The target is a bacterial HIT domain-containing protein.

Target sequence: MSDCVFCKIISGDIPSHKLYEDDVTLAFLDIHPVNAGHVLIVPKAHFENFAQTPKETVAALMDLSQRLAPAVLKAVGADAFNLSTNNGRAAGQLIAHTHFHLIPRFPTDGHKMWHGSDEHQDFAAVALKIKECVGRSA

Starting minibinder: QPRSRAELEEEARVYEEILEILYAMIYEGADDEEAYEEVLELMEEVAAGSGPDMEELTQKYRDGSSDLEVVYWIIFMRYEAVRRRLAQ

Every structure and outcome here comes from computational prediction, and none from experiment.

## Position 80

What does E80S do? The model cannot place the starting binder reliably, so its helical E80 has no known partner. The replacement is predicted to be damaging. The mutant's placement is just as uncertain, leaving no contacts to explain why.

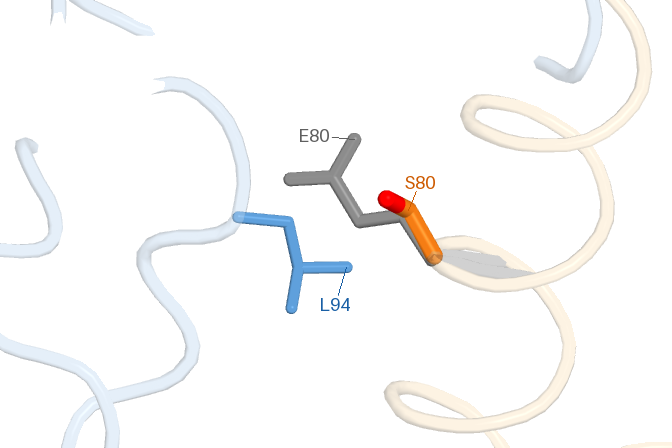
E80S near target L94, with the old binder laid onto the new pose: old side chain gray, new one orange, target residues blue. These views use one predicted model apiece and draw its polar contacts as dashes; the description keeps to bonds found in a majority of the models.

## Position 72

What about Y72D, also in the binder's fourth helix, where the tyrosine has no dependable contacts? Predicted affinity rises sharply, making this the best design so far. The binder now docks convincingly, with D72 hydrogen-bonded to target H32. A short carboxylate probably suits this histidine better than a bulky ring.

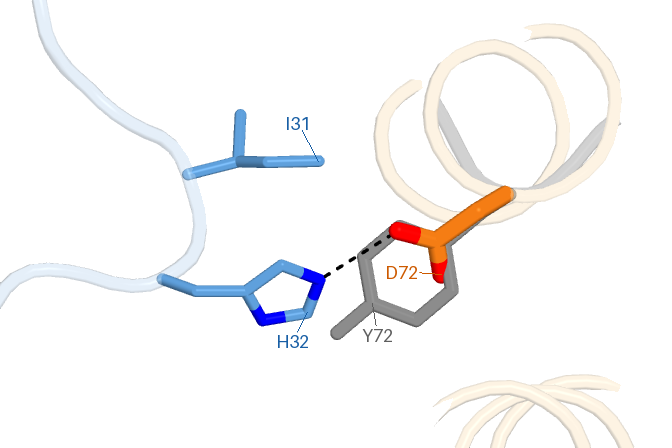
Y72D beside target I31 and H32.

## Positions 67 and 77

How does D67S/M77F fare? Binder loop residue D67 makes a backbone hydrogen bond to target D3, despite their like charges, and helical M77 lies against target P15, S16 and H17.

The pair is computed to be favorable and is carried forward. S67 keeps the backbone bond and adds another hydrogen bond to D3, while F77 extends to target I31. Relief of repulsion and broader packing could both contribute.

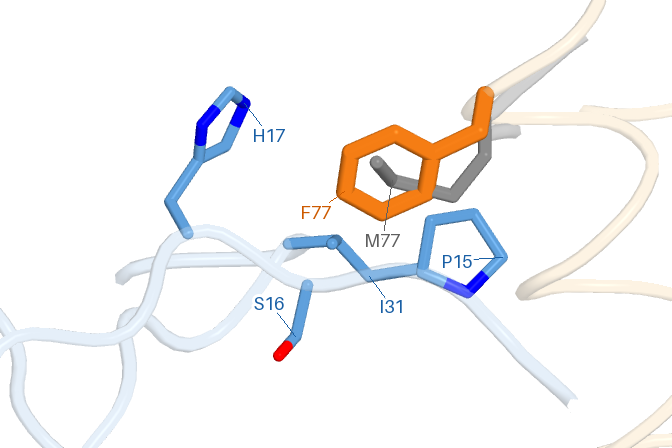
M77F with target P15, S16, H17 and I31.

## Positions 66 and 70

What comes of S66Y/V70W? The binder's S66 only grazes target D3, while V70 nestles among D3, V5, K8 and I14.

Predicted affinity falls. Y66 finds no lasting partner. W70 keeps valine's neighbors and bonds to the D3 backbone, but S67 loses both its bonds to D3, and F77 leaves I31. The added bulk may displace the binder's loop.

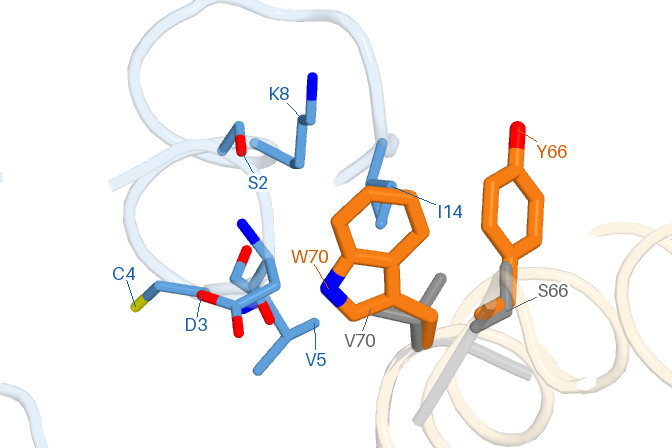
S66Y/V70W with target D3, V5, K8 and I14.

## Positions 77 and 80

What happens with F77D/E80R? Binder F77 covers target P15, S16, H17 and I31, and E80 hydrogen-bonds to H17.

This mutant is predicted to be strongly deleterious, and it no longer docks reliably. Putting a charge against proline and isoleucine could be costly, as could reversing the charge beside H17, but the effects cannot be separated.

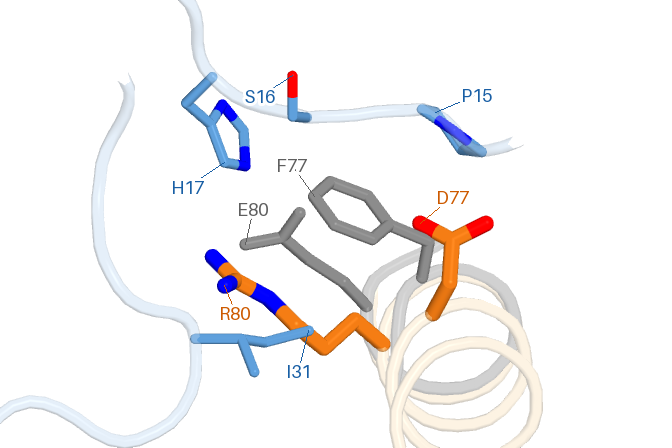
F77D/E80R with target P15, S16, H17 and I31.

## Positions 69 and 76

How do the glutamines of E69Q/F76Q compare? In the binder's fourth helix, E69 rests against target V5 and I95, and F76 against I31.

The combination is computed to be unfavorable. Both glutamines keep those partners, though V70 loses D3 and F77 loses I31. A polar amide may cover isoleucine less well than a phenyl ring, but either replacement could be responsible.

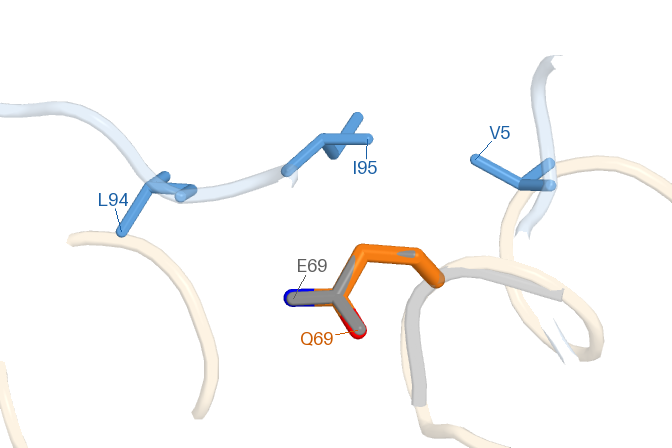
E69Q with target V5, L94 and I95.

## Positions 67 and 69

And S67F/E69R? Binder S67 holds target D3 through two hydrogen bonds, while E69 touches V5 and I95.

Predicted affinity drops. R69 keeps its neighbors and adds a bond to the backbone of target L94, but F67 merely leans on D3. Binder V70, W73 and F77 each lose a contact too. The missing bonds to D3 plausibly outweigh the new one.

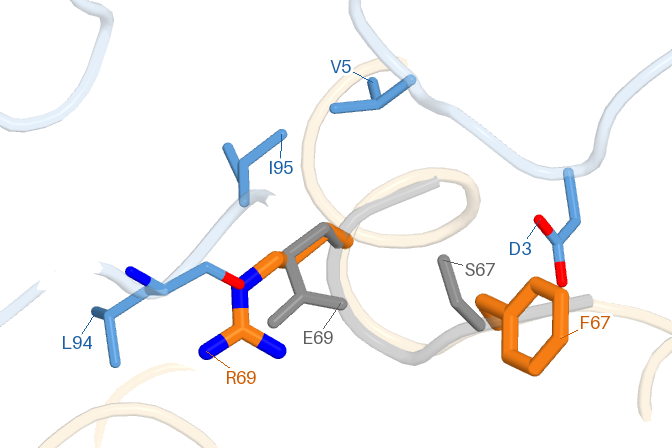
S67F/E69R with target D3, V5, L94 and I95.

## Positions 73 and 74

What is the effect of W73Q/I74L? Binder W73 sits in a hydrophobic patch formed by target V5, I9, I14, F28 and I31, and I74 also touches I14.

The pair is predicted to be severely damaging, with no trustworthy docking. Losing the large ring seems the likelier cause, though this mutant cannot rule out the leucine.

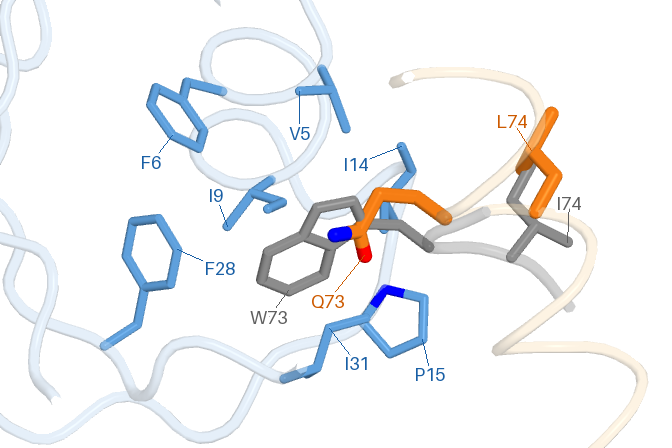
W73Q/I74L with target V5, I9, I14, F28 and I31.

## Position 73

What does W73Q do alone, replacing the ring in that patch while binder I74 stays? Predicted affinity again falls steeply, and the placement becomes uncertain. This replacement is enough to do the harm, presumably because a smaller, polar side chain cannot cover so much nonpolar surface. The effect of I74L remains unknown.

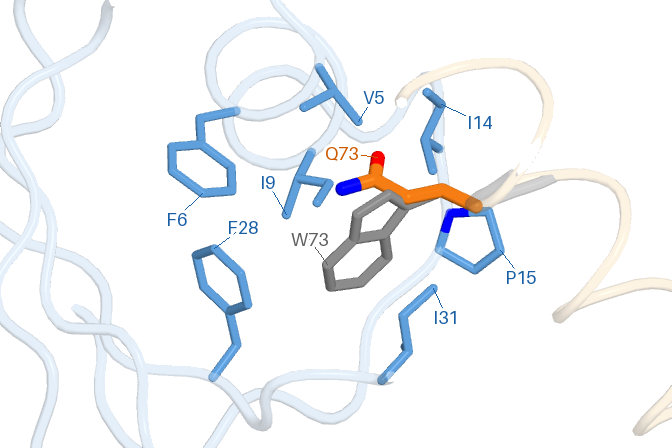
W73Q laid onto the earlier design's pose, with target V5, I9, I14, F28 and I31.

## Position 27

How does Y27R fare? This tyrosine, in the binder's first helix, lies against target H32 and L94.

The replacement is predicted to be advantageous and joins the best design so far. R27 gives up those contacts and makes a backbone hydrogen bond to target R89. Binder I26 now reaches L94, although F77 slips off I31. The gain may come from the helix settling differently, rather than from arginine's charge.

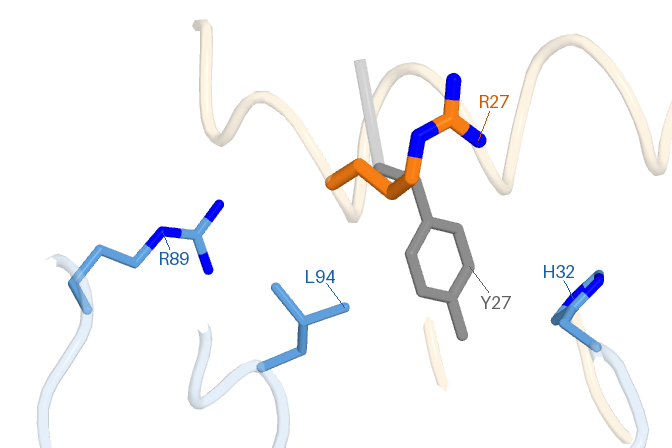
Y27R with target H32, R89 and L94.

## Position 67

What happens when S67A removes the hydroxyl from the binder serine that bonds twice to target D3? The result is computed to be highly unfavorable, and the model can no longer settle on a binding mode. Alanine is nearly the same size, so the hydroxyl's hydrogen bond is probably what matters.

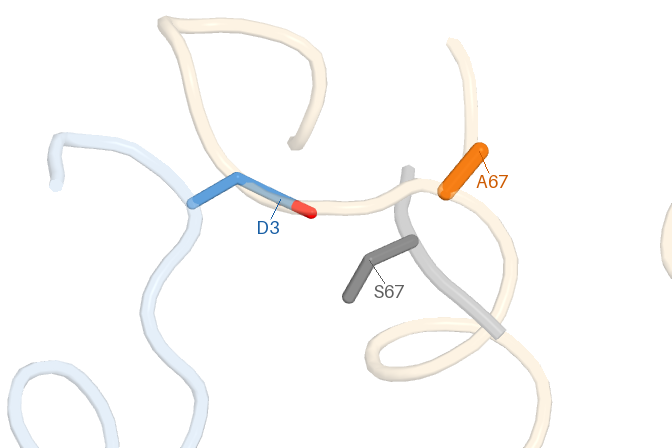
S67A laid onto the earlier design's pose, with target D3.

## Positions 70 and 72

What about V70A/D72K? Binder V70 contacts target D3, V5, K8 and I14, and D72 rests against H32 and hydrogen-bonds to it.

Together they are predicted to be deleterious. A70 only brushes V5 and I14, and K72 trades H32 for I31. The backbone bonds from R27 and S67 disappear, as does the contact between I26 and L94. Both thinner packing and the lost histidine bond may contribute.

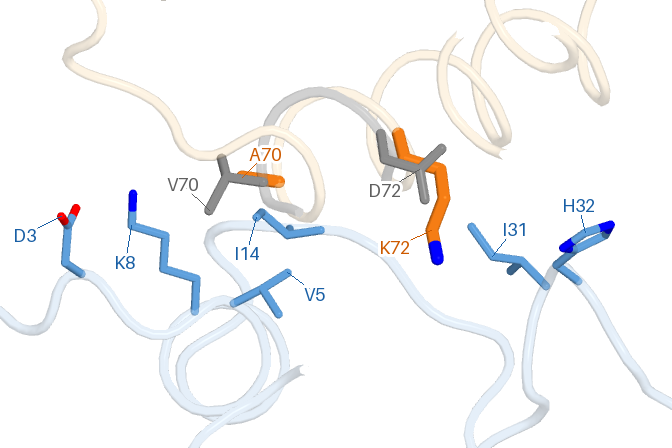
V70A/D72K with target D3, V5, K8, I14, I31 and H32.

## Position 70

How does V70F compare with the binder's valine, set among target D3, V5, K8 and I14? Predicted affinity declines. F70 touches only K8 and I14, and S67 loses both bonds to D3, as it does in the mutant containing W70. A large ring here appears to push the loop away.

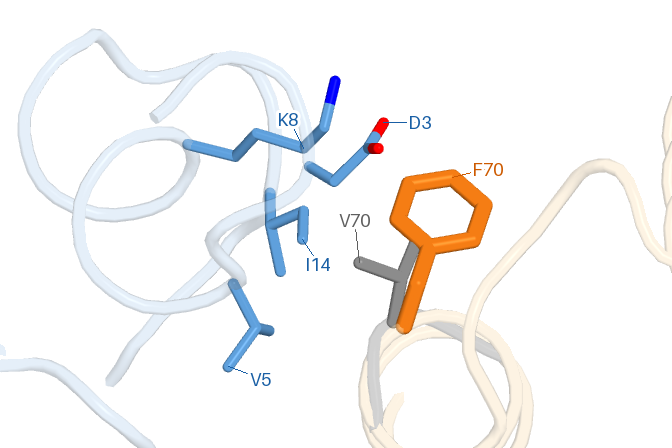
V70F with target D3, V5, K8 and I14.

## Positions 28 and 80

What does E28D/E80K change? The binder's E28 makes glancing contact with target R89, while E80 hydrogen-bonds to H17.

This mutant is computed to be unfavorable. D28 still skims R89, but K80 has no stable partner. The lost bond to H17 is the more evident explanation, though neither replacement is tested alone.

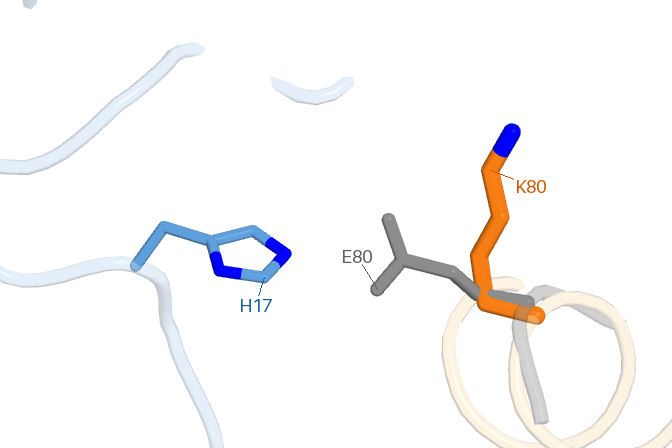
E80K with target H17.

## Position 66

What about S66A, at the binder loop serine that just reaches target D3? It is predicted to be neutral, and the best design so far keeps S66. Alanine makes the same faint contact, suggesting that this hydroxyl contributes little, unlike its neighbor's at 67.

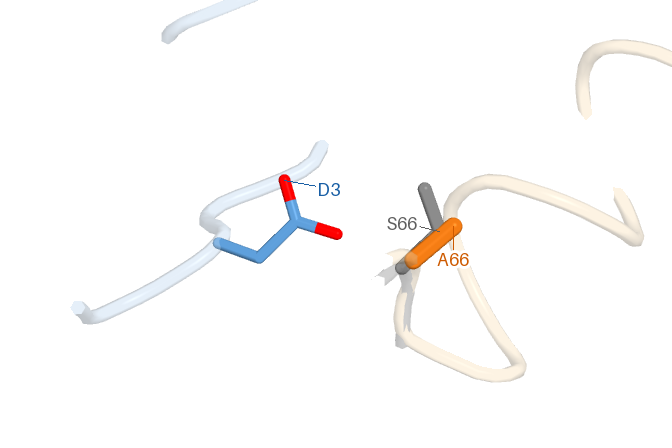
S66A with target D3.

## Positions 28 and 77

How does E28P/F77Y turn out? Binder E28 grazes target R89, and F77 lies along P15, S16 and H17.

Predicted affinity falls sharply. P28 brushes R89 and L94, Y77 adds I31, and W73 gains target L40, but R27 loses its backbone bond to R89. Proline may distort the first helix, or the tyrosine hydroxyl may fit poorly. The contacts alone do not explain so large a drop.

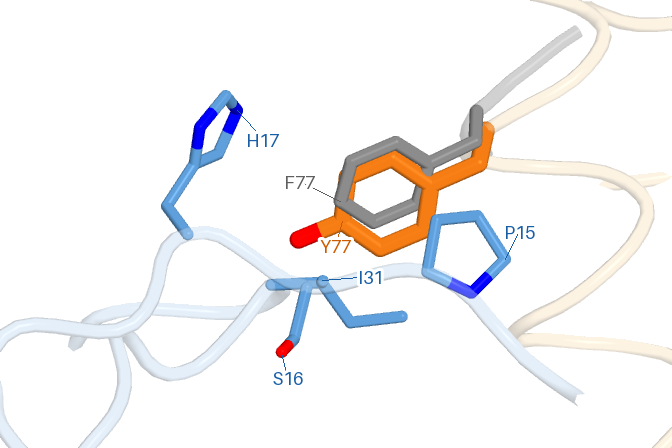
F77Y with target P15, S16, H17 and I31.

## What the target wants

The best design overall carries Y27R/D67S/Y72D/M77F. It has a confidently modelled interface and far higher predicted affinity than the start.

Final sequence: QPRSRAELEEEARVYEEILEILYAMIREGADDEEAYEEVLELMEEVAAGSGPDMEELTQKYRDGSSSLEVVDWIIFFRYEAVRRRLAQ

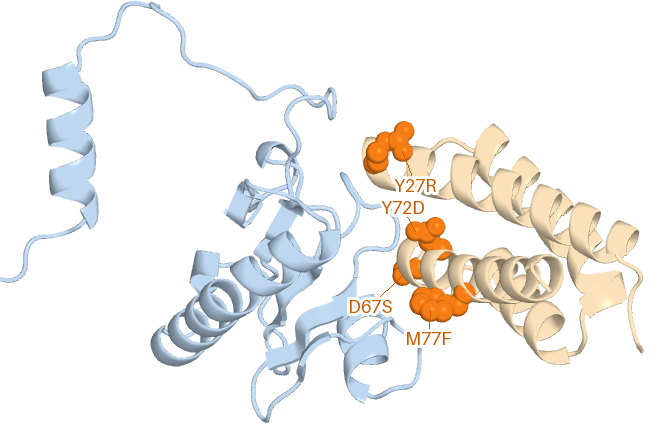
The final complex, target pale blue and binder pale orange, with side chains that differ from the start as orange spheres.

The predictions favor a hydrophobic center on the binder's fourth helix. Position 73 wants a large ring, with tryptophan covering target V5, I9, F28 and I31. Position 70 suits a compact valine. Binder I74, F76 and F77 extend the packing over target I14, I31 and P15 to H17, though their individual contributions are untested.

Around this center, the predictions favor well-matched hydrogen bonds: serine at 67 for target D3, aspartate at 72 for H32, and probably glutamate at 80 for H17. On the first helix, arginine is preferred to tyrosine at 27, with binder I26 and R27 both making backbone bonds to target R89. Position 66 tolerates alanine.

The predictions argue against glutamine at 73, aromatic bulk at 70 and removing the hydroxyl at 67. Positive charges at 69, 72 or 80, aspartate at 77 and proline at 28 are also suspect, although each appears only alongside another replacement.